The surface covered by the binder was largely helical, with exposed aromatic and aliphatic side chains lying among charged ones. It belonged to a lysozyme inhibitor LprI-like N-terminal domain-containing protein from Sphingomonas, and the binder was a 121-residue nanobody. Nothing was measured at the bench: the structures and all effects on binding were computed.

Target sequence: MLMAALAAATPTTRPSPTPGPQTQRALAEYKVADTAMVSQWRITNAFMKGKDAQDHRRSHFAFADALLTSQRAWIAYRDAACRVEGGVHAGDVRQALIVAQCKTALTNARRLQLKGLMASE

Starting nanobody: QVQLVETGGGLVQPGGSLRLSCTASGFTFSSAYMHWVRQAPGKGLEWLSSIDTGEGFTSYADSVKGRFTISRDNAKNTLYLQMNSLQPDDTAVYFCARSMFFLSPDEADYWGQGTQVTVSS

Co-folded model of the target and the binder:
Amino acid sequence: MLMAALAAATPTTRPSPTPGPQTQRALAEYKVADTAMVSQWRITNAFMKGKDAQDHRRSHFAFADALLTSQRAWIAYRDAACRVEGGVHAGDVRQALIVAQCKTALTNARRLQLKGLMASE
Amino acid sequence: QVQLVETGGGLVQPGGSLRLSCTASGFTFSSAYMHWVRQAPGKGLEWLSSIDTGEGFTSYADSVKGRFTISRDNAKNTLYLQMNSLQPDDTAVYFCARSMFFLSPDEADYWGQGTQVTVSS
């Protein structure tokens, strides 16, 4: 079986058994970590827009644009890095578990990095 | 030139099924977090489901869990919503949306034009 009612032959996703309790818990933790990071992102993004508004230097820097670029690059990194870690277990029920745990750890670390960007000098 | 085009809406009897499609262009679909959202007549936007870029991690609103299934085909740049056991309360315009974040569709940066689903005897 499958996360859908019936397995479909799809080239981009694969059917897998119903996740066990460990994998379900890991997915819940990933969702919590993602939500917390997004909350911090909104705060840090507003902070960077404030820095742009107060920057009167002749060669002022676009802080919010740089932050957005960094966030997009980091998301691409997280997803690729965790695909590598999960791939050790490709075709195994533990693949989803490993990917979720990897994304949780990286997402929590990013949340702290985003918070740190608001520290003065 | 990001485009999201929803298709597959229509008139269906209560208890029936429909599959919505959202065809994407102008960006790397496999790296995007995708969402389904609906708007019933005279109501605000209601988030329904989200799907991760990689391992097919999904999340559902309680109102549709067990009846709706989100999926993606990255080779066809297409997002799907399989809707089963449809009821008159499911009558709405259904939108797909792209976001940088897994669980925050309110951070969506592009929306389709929507497709009408009407559930009526």
């Amino acid at each position: 079986m499958l996360m859908a009612a019936l397995a479909a032959a799809t080239p981009t996703t694969r059917p897998s058994p119903t996740p066990g309790p460990q994998t379900q818990r890991a997915l819940a933790e990933y969702k919590v970590a993602d939500t917390a990071m997004v909350s911090q992102w909104r705060i840090t993004n507003a902070f960077m827009k404030g820095k742009d508004a107060q920057d009167h230097r002749r060669s002022h820097f676009a802080f919010a644009d740089a932050l957005l670029t960094s966030q997009r690059a980091w998301i691409a990194y997280r997803d690729a890095a965790c695909r590598v870690e999960g791939g050790v277990h490709a075709g195994d029920v533990r693949q989803a578990l490993i990917v979720a745990q990897c994304k949780t750890a990286l997402t929590n670390a990013r949340r702290l990095q985003l918070k740190g960007l608001m520290a003065s000098e | 030139q990001v485009q999201l085009v929803e298709t597959g809406g229509g008139l269906v009897q209560p208890g029936g099924s429909l599959r919505l499609s959202c065809t994407a262009s102008g960006f790397t679909f496999s790296s995007a977090y995708m969402h389904w959202v609906r708007q019933a007549p005279g109501k605000g936007l209601e988030w329904l489901s989200s799907i991760d870029t990689g391992e097919g991690f999904t999340s559902y609103a309680d109102s549709v869990k067990g009846r709706f299934t989100i999926s993606r085909d990255n080779a066809k740049n297409t997002l799907y919503l399989q809707m089963n056991s449809l009821q008159p309360d499911d009558t709405a315009v259904y939108f797909c949306a792209r976001s940088m974040f897994f669980l925050s569709p309110d951070e969506a940066d592009y929306w389709g034009q929507g497709t009408q689903v009407t559930v009526s005897s």

Residues are numbered sequentially along each chain, not by an antibody scheme. In the starting model, Y33 of the nanobody's CDR1 hydrogen-bonded to target R78 and D79. CDR2 stretched from target L27, Y30 and K31 across to V99 and K103. CDR3 laid hydrophobic side chains around target V38, W41 and I75 and brought acidic ones up to target R42. A script made each replacement on the best design so far, the incumbent.

In trial 1, the D106W variant's engagement with the target likely faded. D106 in CDR3 had formed a salt bridge with target R42, and with tryptophan there the nanobody could not be placed reliably. The missing charge, the added bulk or both may have been responsible.

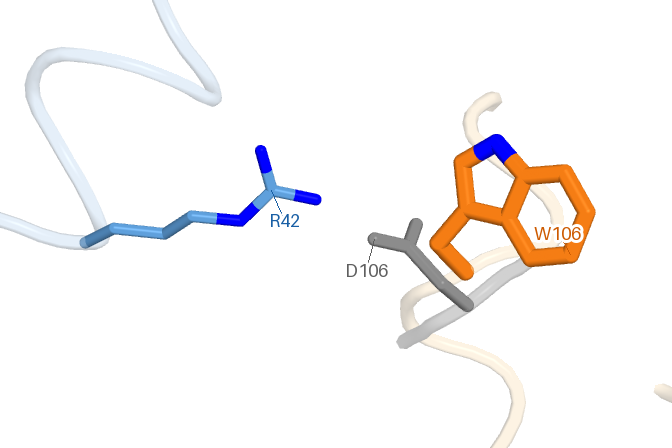
D106W laid onto the earlier design's pose near target R42, with the old side chain gray, the new one orange and the target's residues blue. Dashes in these pictures mark polar contacts in a single prediction; some don't hold up in repeat predictions, and the text doesn't count them.

With D52E in trial 2, the binder's predicted hold on the target was essentially unchanged. The CDR2 aspartate had paired with target K103 while sitting near the like charge of target D79. In a shifted pose, the longer glutamate kept the salt bridge and both packed against and hydrogen-bonded to target Y30. These attractive-looking contacts brought no net gain, and D52 stayed.

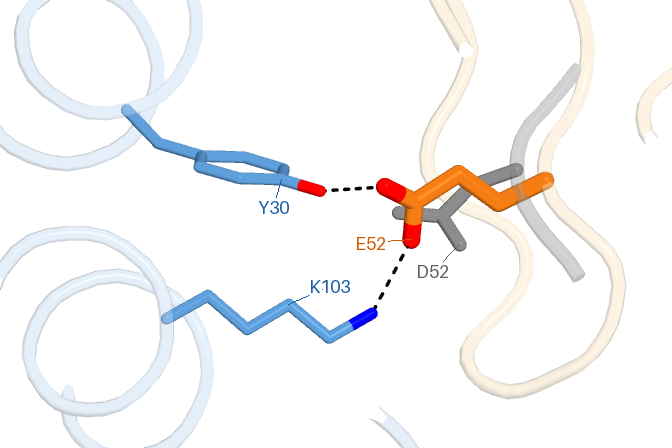
D52E with target Y30 and K103.

The T58V variant of trial 3 was predicted to bind on par with the incumbent. T58 in CDR2 had made a backbone hydrogen bond to target K31, whereas valine only grazed target L27 and K31. Valine has nearly threonine's shape, so the hydroxyl apparently mattered little. The replacement was not kept.

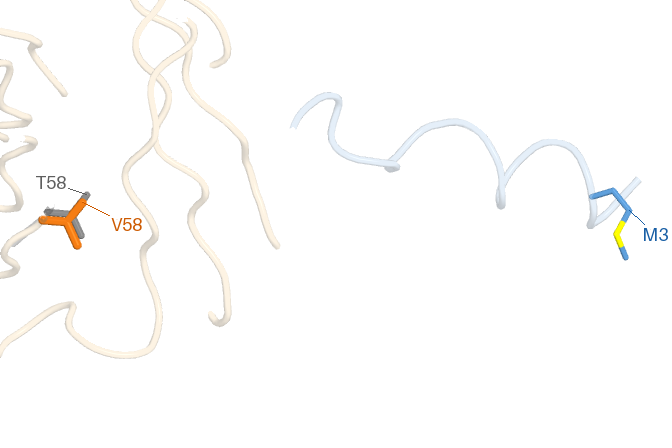
T58V with target M3.

Computed affinity following Y33W, in trial 4, turned out far lower. The tyrosine had hydrogen-bonded to target R78 and D79, and the variant gave no dependable pose. A tyrosine hydroxyl can both donate and accept hydrogen bonds, which suits neighbouring basic and acidic groups; the larger indole, with only an NH donor, probably could not stand in for it.

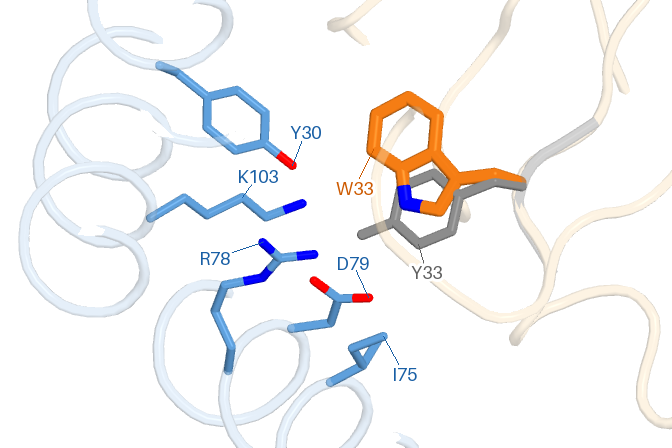
Y33W superposed on the earlier design's pose, among target Y30, I75, R78, D79 and K103.

Relative to the incumbent, predicted affinity decreased sharply after S104R in trial 5. The small CDR3 serine had rested against target V38, and the arginine variant's binding mode was uncertain. A long, positive side chain may have been both crowded there and repelled by nearby target R42.

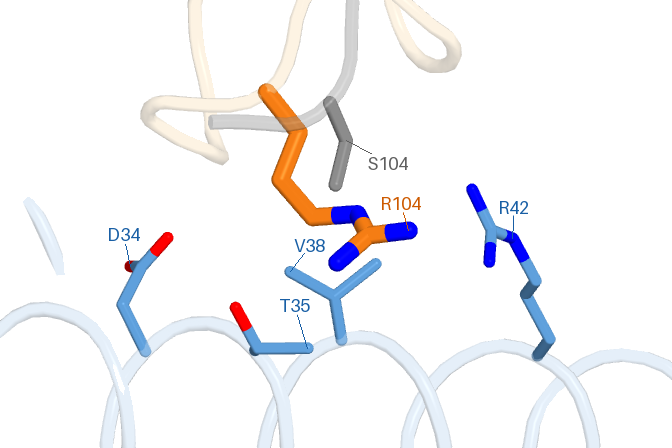
S104R laid onto the earlier design's pose, with target D34, T35, V38 and R42.

In trial 6, F57M likely weakened the nanobody's engagement with the target. The CDR2 phenylalanine had covered a hydrophobic patch formed by target L27, Y30, A96, V99 and A100. No convincing complex emerged with methionine, suggesting that the patch needed a broad, rigid ring as well as hydrophobicity.

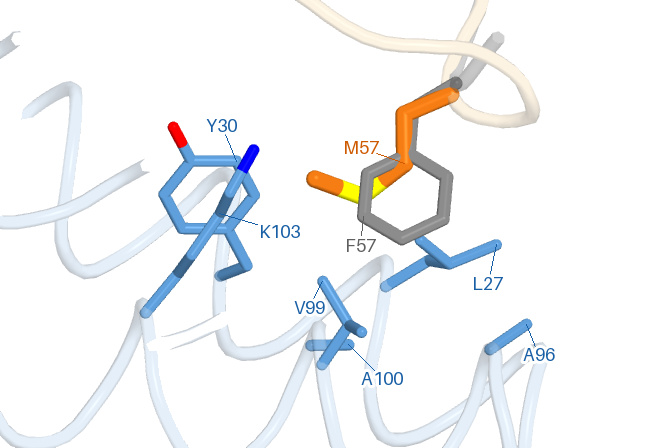
F57M with target L27, Y30, A96, V99, A100 and K103.

In the G56R variant of trial 7, the binder's modelled hold was much weaker. G56 had made no persistent target contact, and the variant could not be positioned with confidence, so contacts did not explain the loss. Perhaps CDR2 relied on a backbone conformation that glycine adopts most easily.

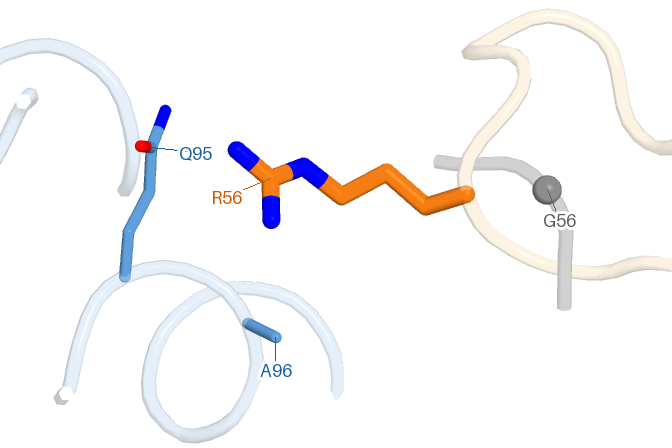
G56R with target Q95 and A96.

The E55D variant of trial 8 was expected to bind far more weakly than the incumbent. E55 in CDR2 had leaned on target V99, while the aspartate variant had no well-defined pose. Since the charge was preserved and only a methylene removed, side-chain reach seemed to matter here.

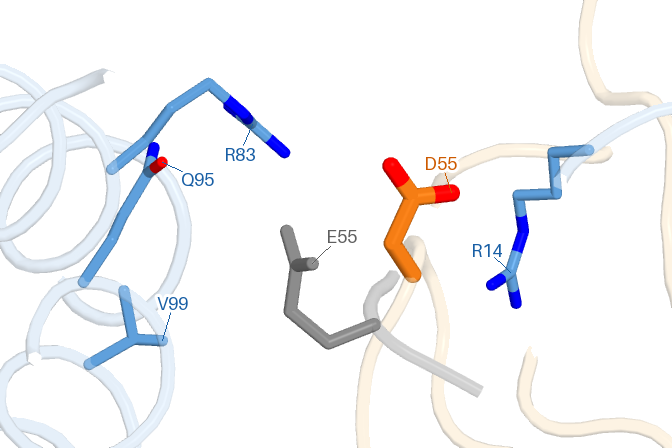
E55D with target R14, R83, Q95 and V99.

Predicted affinity following G54E, in trial 9, came out higher. The CDR2 glycine had had no regular partner, but glutamate packed against target V99. Binder E55 gave up its own contact with that valine, and binder Y33 gained packing on target I75. The benefit may have come from this rearrangement, or from placing an acid near target R83 and K103. The G54E design became the incumbent.

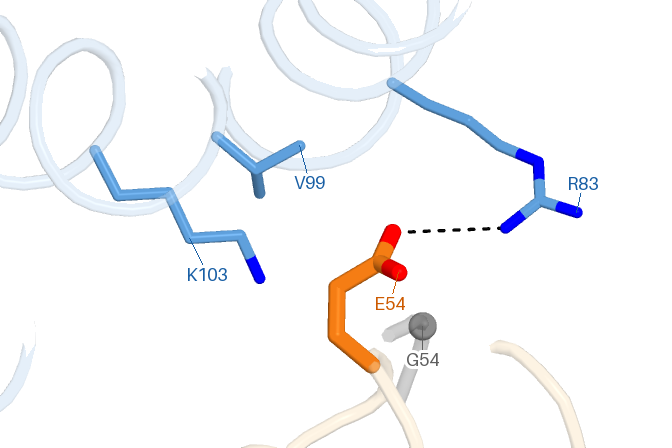
G54E with target R83, V99 and K103.

Against that new reference, computed affinity fell steeply with T53N in trial 10. Threonine and asparagine both hydrogen-bonded to target D79 from this CDR2 position. Nearby, however, binder Y33 lost its packing on target I75, and binder D52 lost a hydrogen bond to target Y30 present in the incumbent, along with its unfavorable proximity to D79. Replacing the branched threonine may have disturbed the loop, though these changes hardly explained so large a fall.

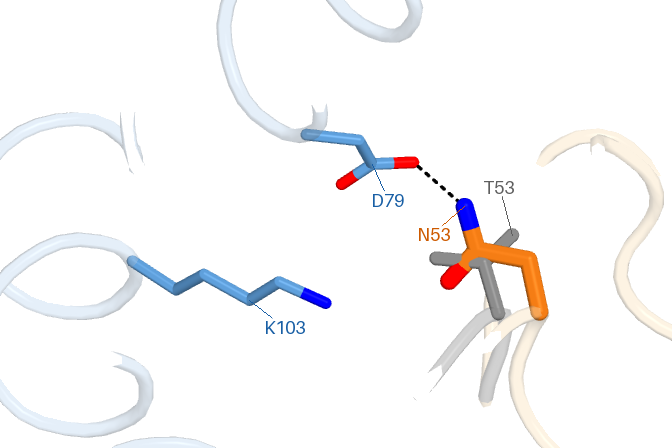
T53N with target D79 and K103.

In trial 11, the L103Y variant's engagement likely remained steady. The CDR3 leucine had packed against target K31 and made a backbone hydrogen bond to target D34; tyrosine lay against target Y30, K31 and D34 in a shifted pose. Binder E107 gained packing on target R42, and binder D109 a salt bridge to target R72, although binder R98 also approached that positive charge. CDR2 meanwhile lost contacts with target Y30 and V99. Gains and losses seemingly cancelled, and leucine stayed.

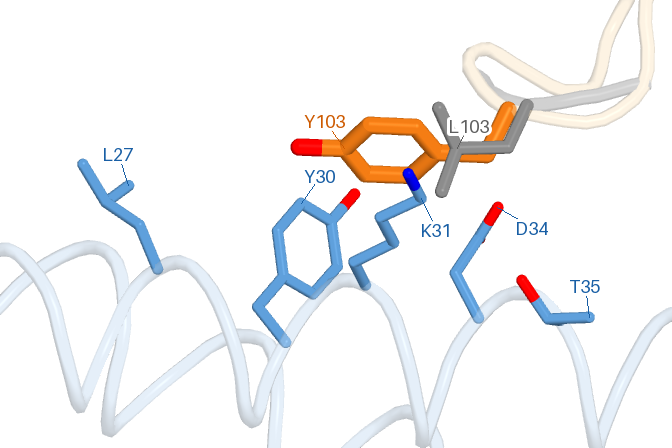
L103Y with target L27, Y30, K31, D34 and T35.

With S59R in trial 12, the binder's predicted hold was far weaker. S59 in CDR2 had sat against target K31, and the arginine variant found no reliable placement. A large cation next to a lysine could have suffered from repulsion, lack of room or both.

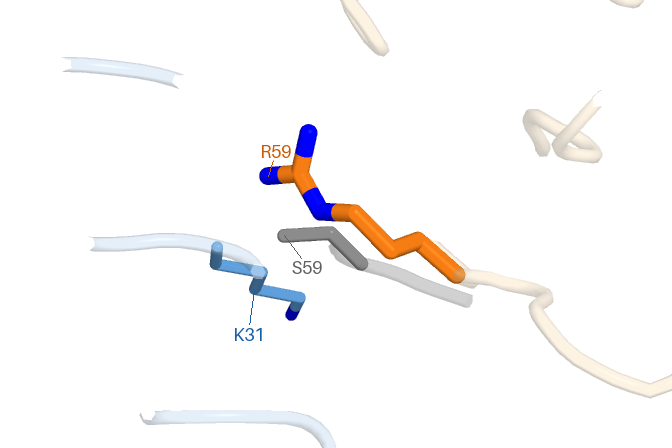
S59R with target K31.

The E107D variant of trial 13 was expected to bind about as well as the incumbent. Either acid at this CDR3 position formed a salt bridge with target R42. Binder D106 lost its bridge to that arginine while binder S104 gained a hydrogen bond to it, which suggested that the arginine could exchange partners at little cost. Glutamate was retained.

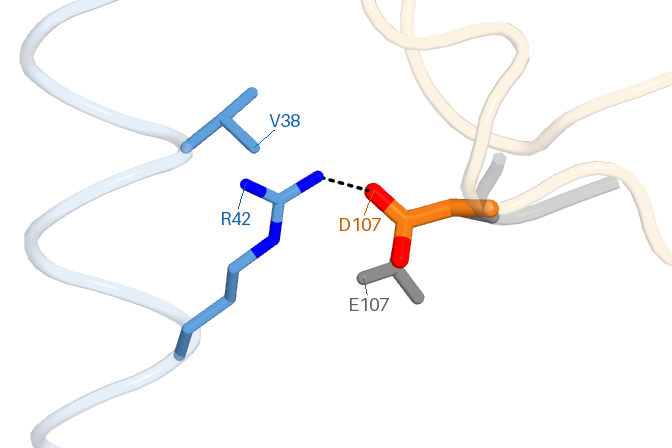
E107D with target V38 and R42.

Modelled affinity following E55Y, in trial 14, turned out far higher. In the incumbent, E55 no longer had a lasting target contact, whereas tyrosine packed against target V99. Binder Y33 traded packing on target I75 for packing on D79 and a hydrogen bond to target K103, and binder F102 gained contact with target D34. Binder D52 lost its bond to target Y30 but was no longer close to target D79. An aromatic ring plausibly offered the valine the reach and nonpolar surface that aspartate had lacked. E55Y was carried forward with G54E.

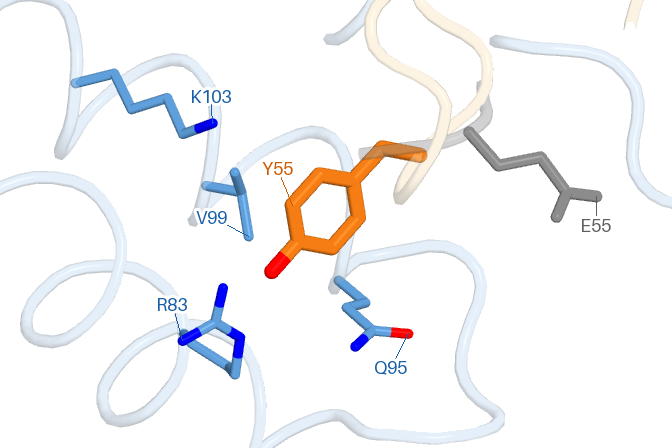
E55Y with target R83, Q95, V99 and K103.

Compared with this incumbent, predicted affinity decreased greatly after F102M in trial 15. The CDR3 phenylalanine had lain against target Y30 and D34, and the methionine variant yielded no trustworthy pose. As at binder position 57, a flexible chain seemed a poor substitute for a flat ring.

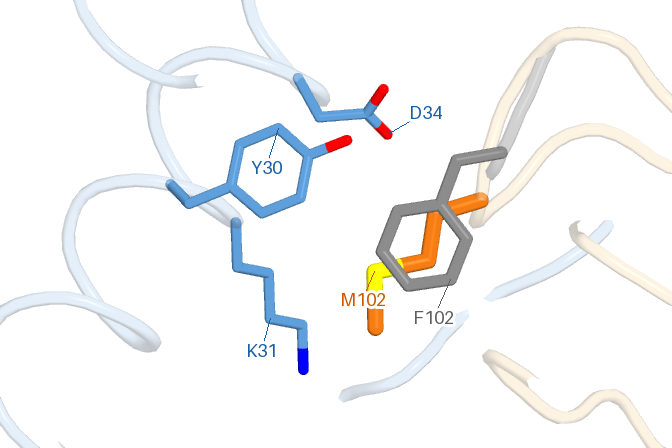
F102M with target Y30, K31 and D34.

In trial 16, the M100L variant's engagement likely faded drastically. The CDR3 methionine had reached among target W41, Q71, R72 and I75, but leucine retained only I75, and binder E107 lost a hydrogen bond to target N45. The two side chains are similar in volume, so methionine's longer, unbranched shape was probably what suited this site.

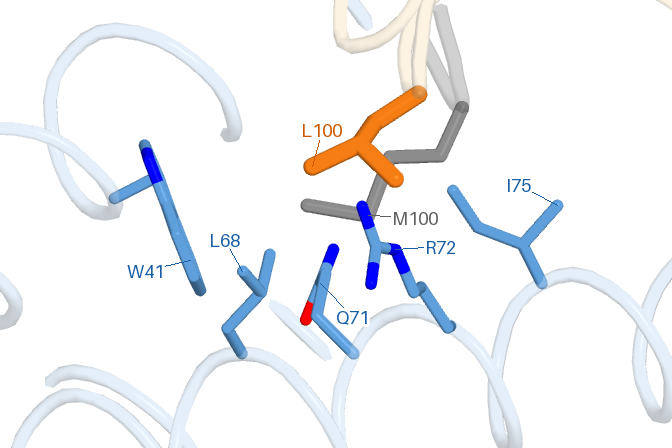
M100L with target W41, L68, Q71, R72 and I75.

In the S59F variant of trial 17, the binder's computed hold was much weaker. Phenylalanine kept serine's contact with target K31 and added target L27, and binder E107 gained a salt bridge to target R42. However, binder T58 lost its backbone bond to K31, while binder F102 and E107 came away from target D34 and W41, respectively. Together with S59R, this pointed to bulk as the shared problem.

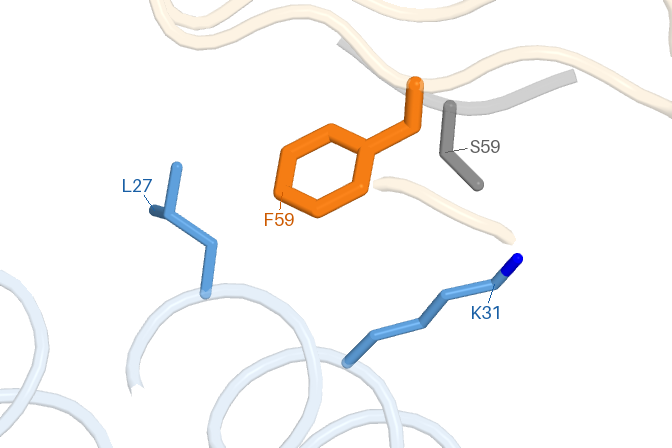
S59F with target L27 and K31.

The best design overall carried G54E and E55Y, and was predicted to bind far better than the starting nanobody, with a confidently modelled interface.

Final sequence: QVQLVETGGGLVQPGGSLRLSCTASGFTFSSAYMHWVRQAPGKGLEWLSSIDTEYGFTSYADSVKGRFTISRDNAKNTLYLQMNSLQPDDTAVYFCARSMFFLSPDEADYWGQGTQVTVSS

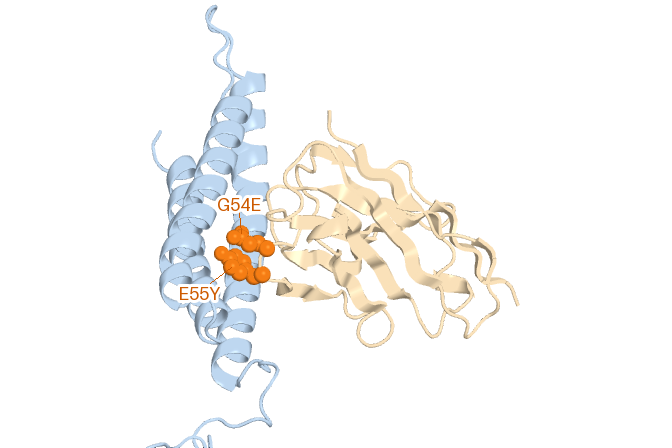
The whole final complex, with the target pale blue, the binder pale orange and the replaced side chains, E54 and Y55, as orange spheres.

The predictions favored a CDR2 with glutamate at 54, which in the final model formed a salt bridge with target R83, and tyrosine at 55 against target V99. Beside them, binder F57 covered the hydrophobic patch around target L27, Y30 and A96, an acid at 52 paired with target K103, and binder Y33 hydrogen-bonded to target R78, D79 and K103.

In CDR3 they favored an unbranched methionine at 100 between target W41 and I75, an aromatic ring at 102 against target Y30, a small residue at 104, and acidic character near target R42. Binder F101 also packed against target M37, V38 and W41, but was never varied.

Binder positions 52, 58, 103 and 107 tolerated the replacements tried, without predicted gain. The changes to avoid were arginine at 56 or 104, bulk at 59, tryptophan at 33 or 106, and methionine in place of the rings at 57 and 102. Even the conservative-looking T53N, E55D and M100L were heavily disfavored, suggesting that this surface selected for side-chain length and branching as well as charge and hydrophobicity.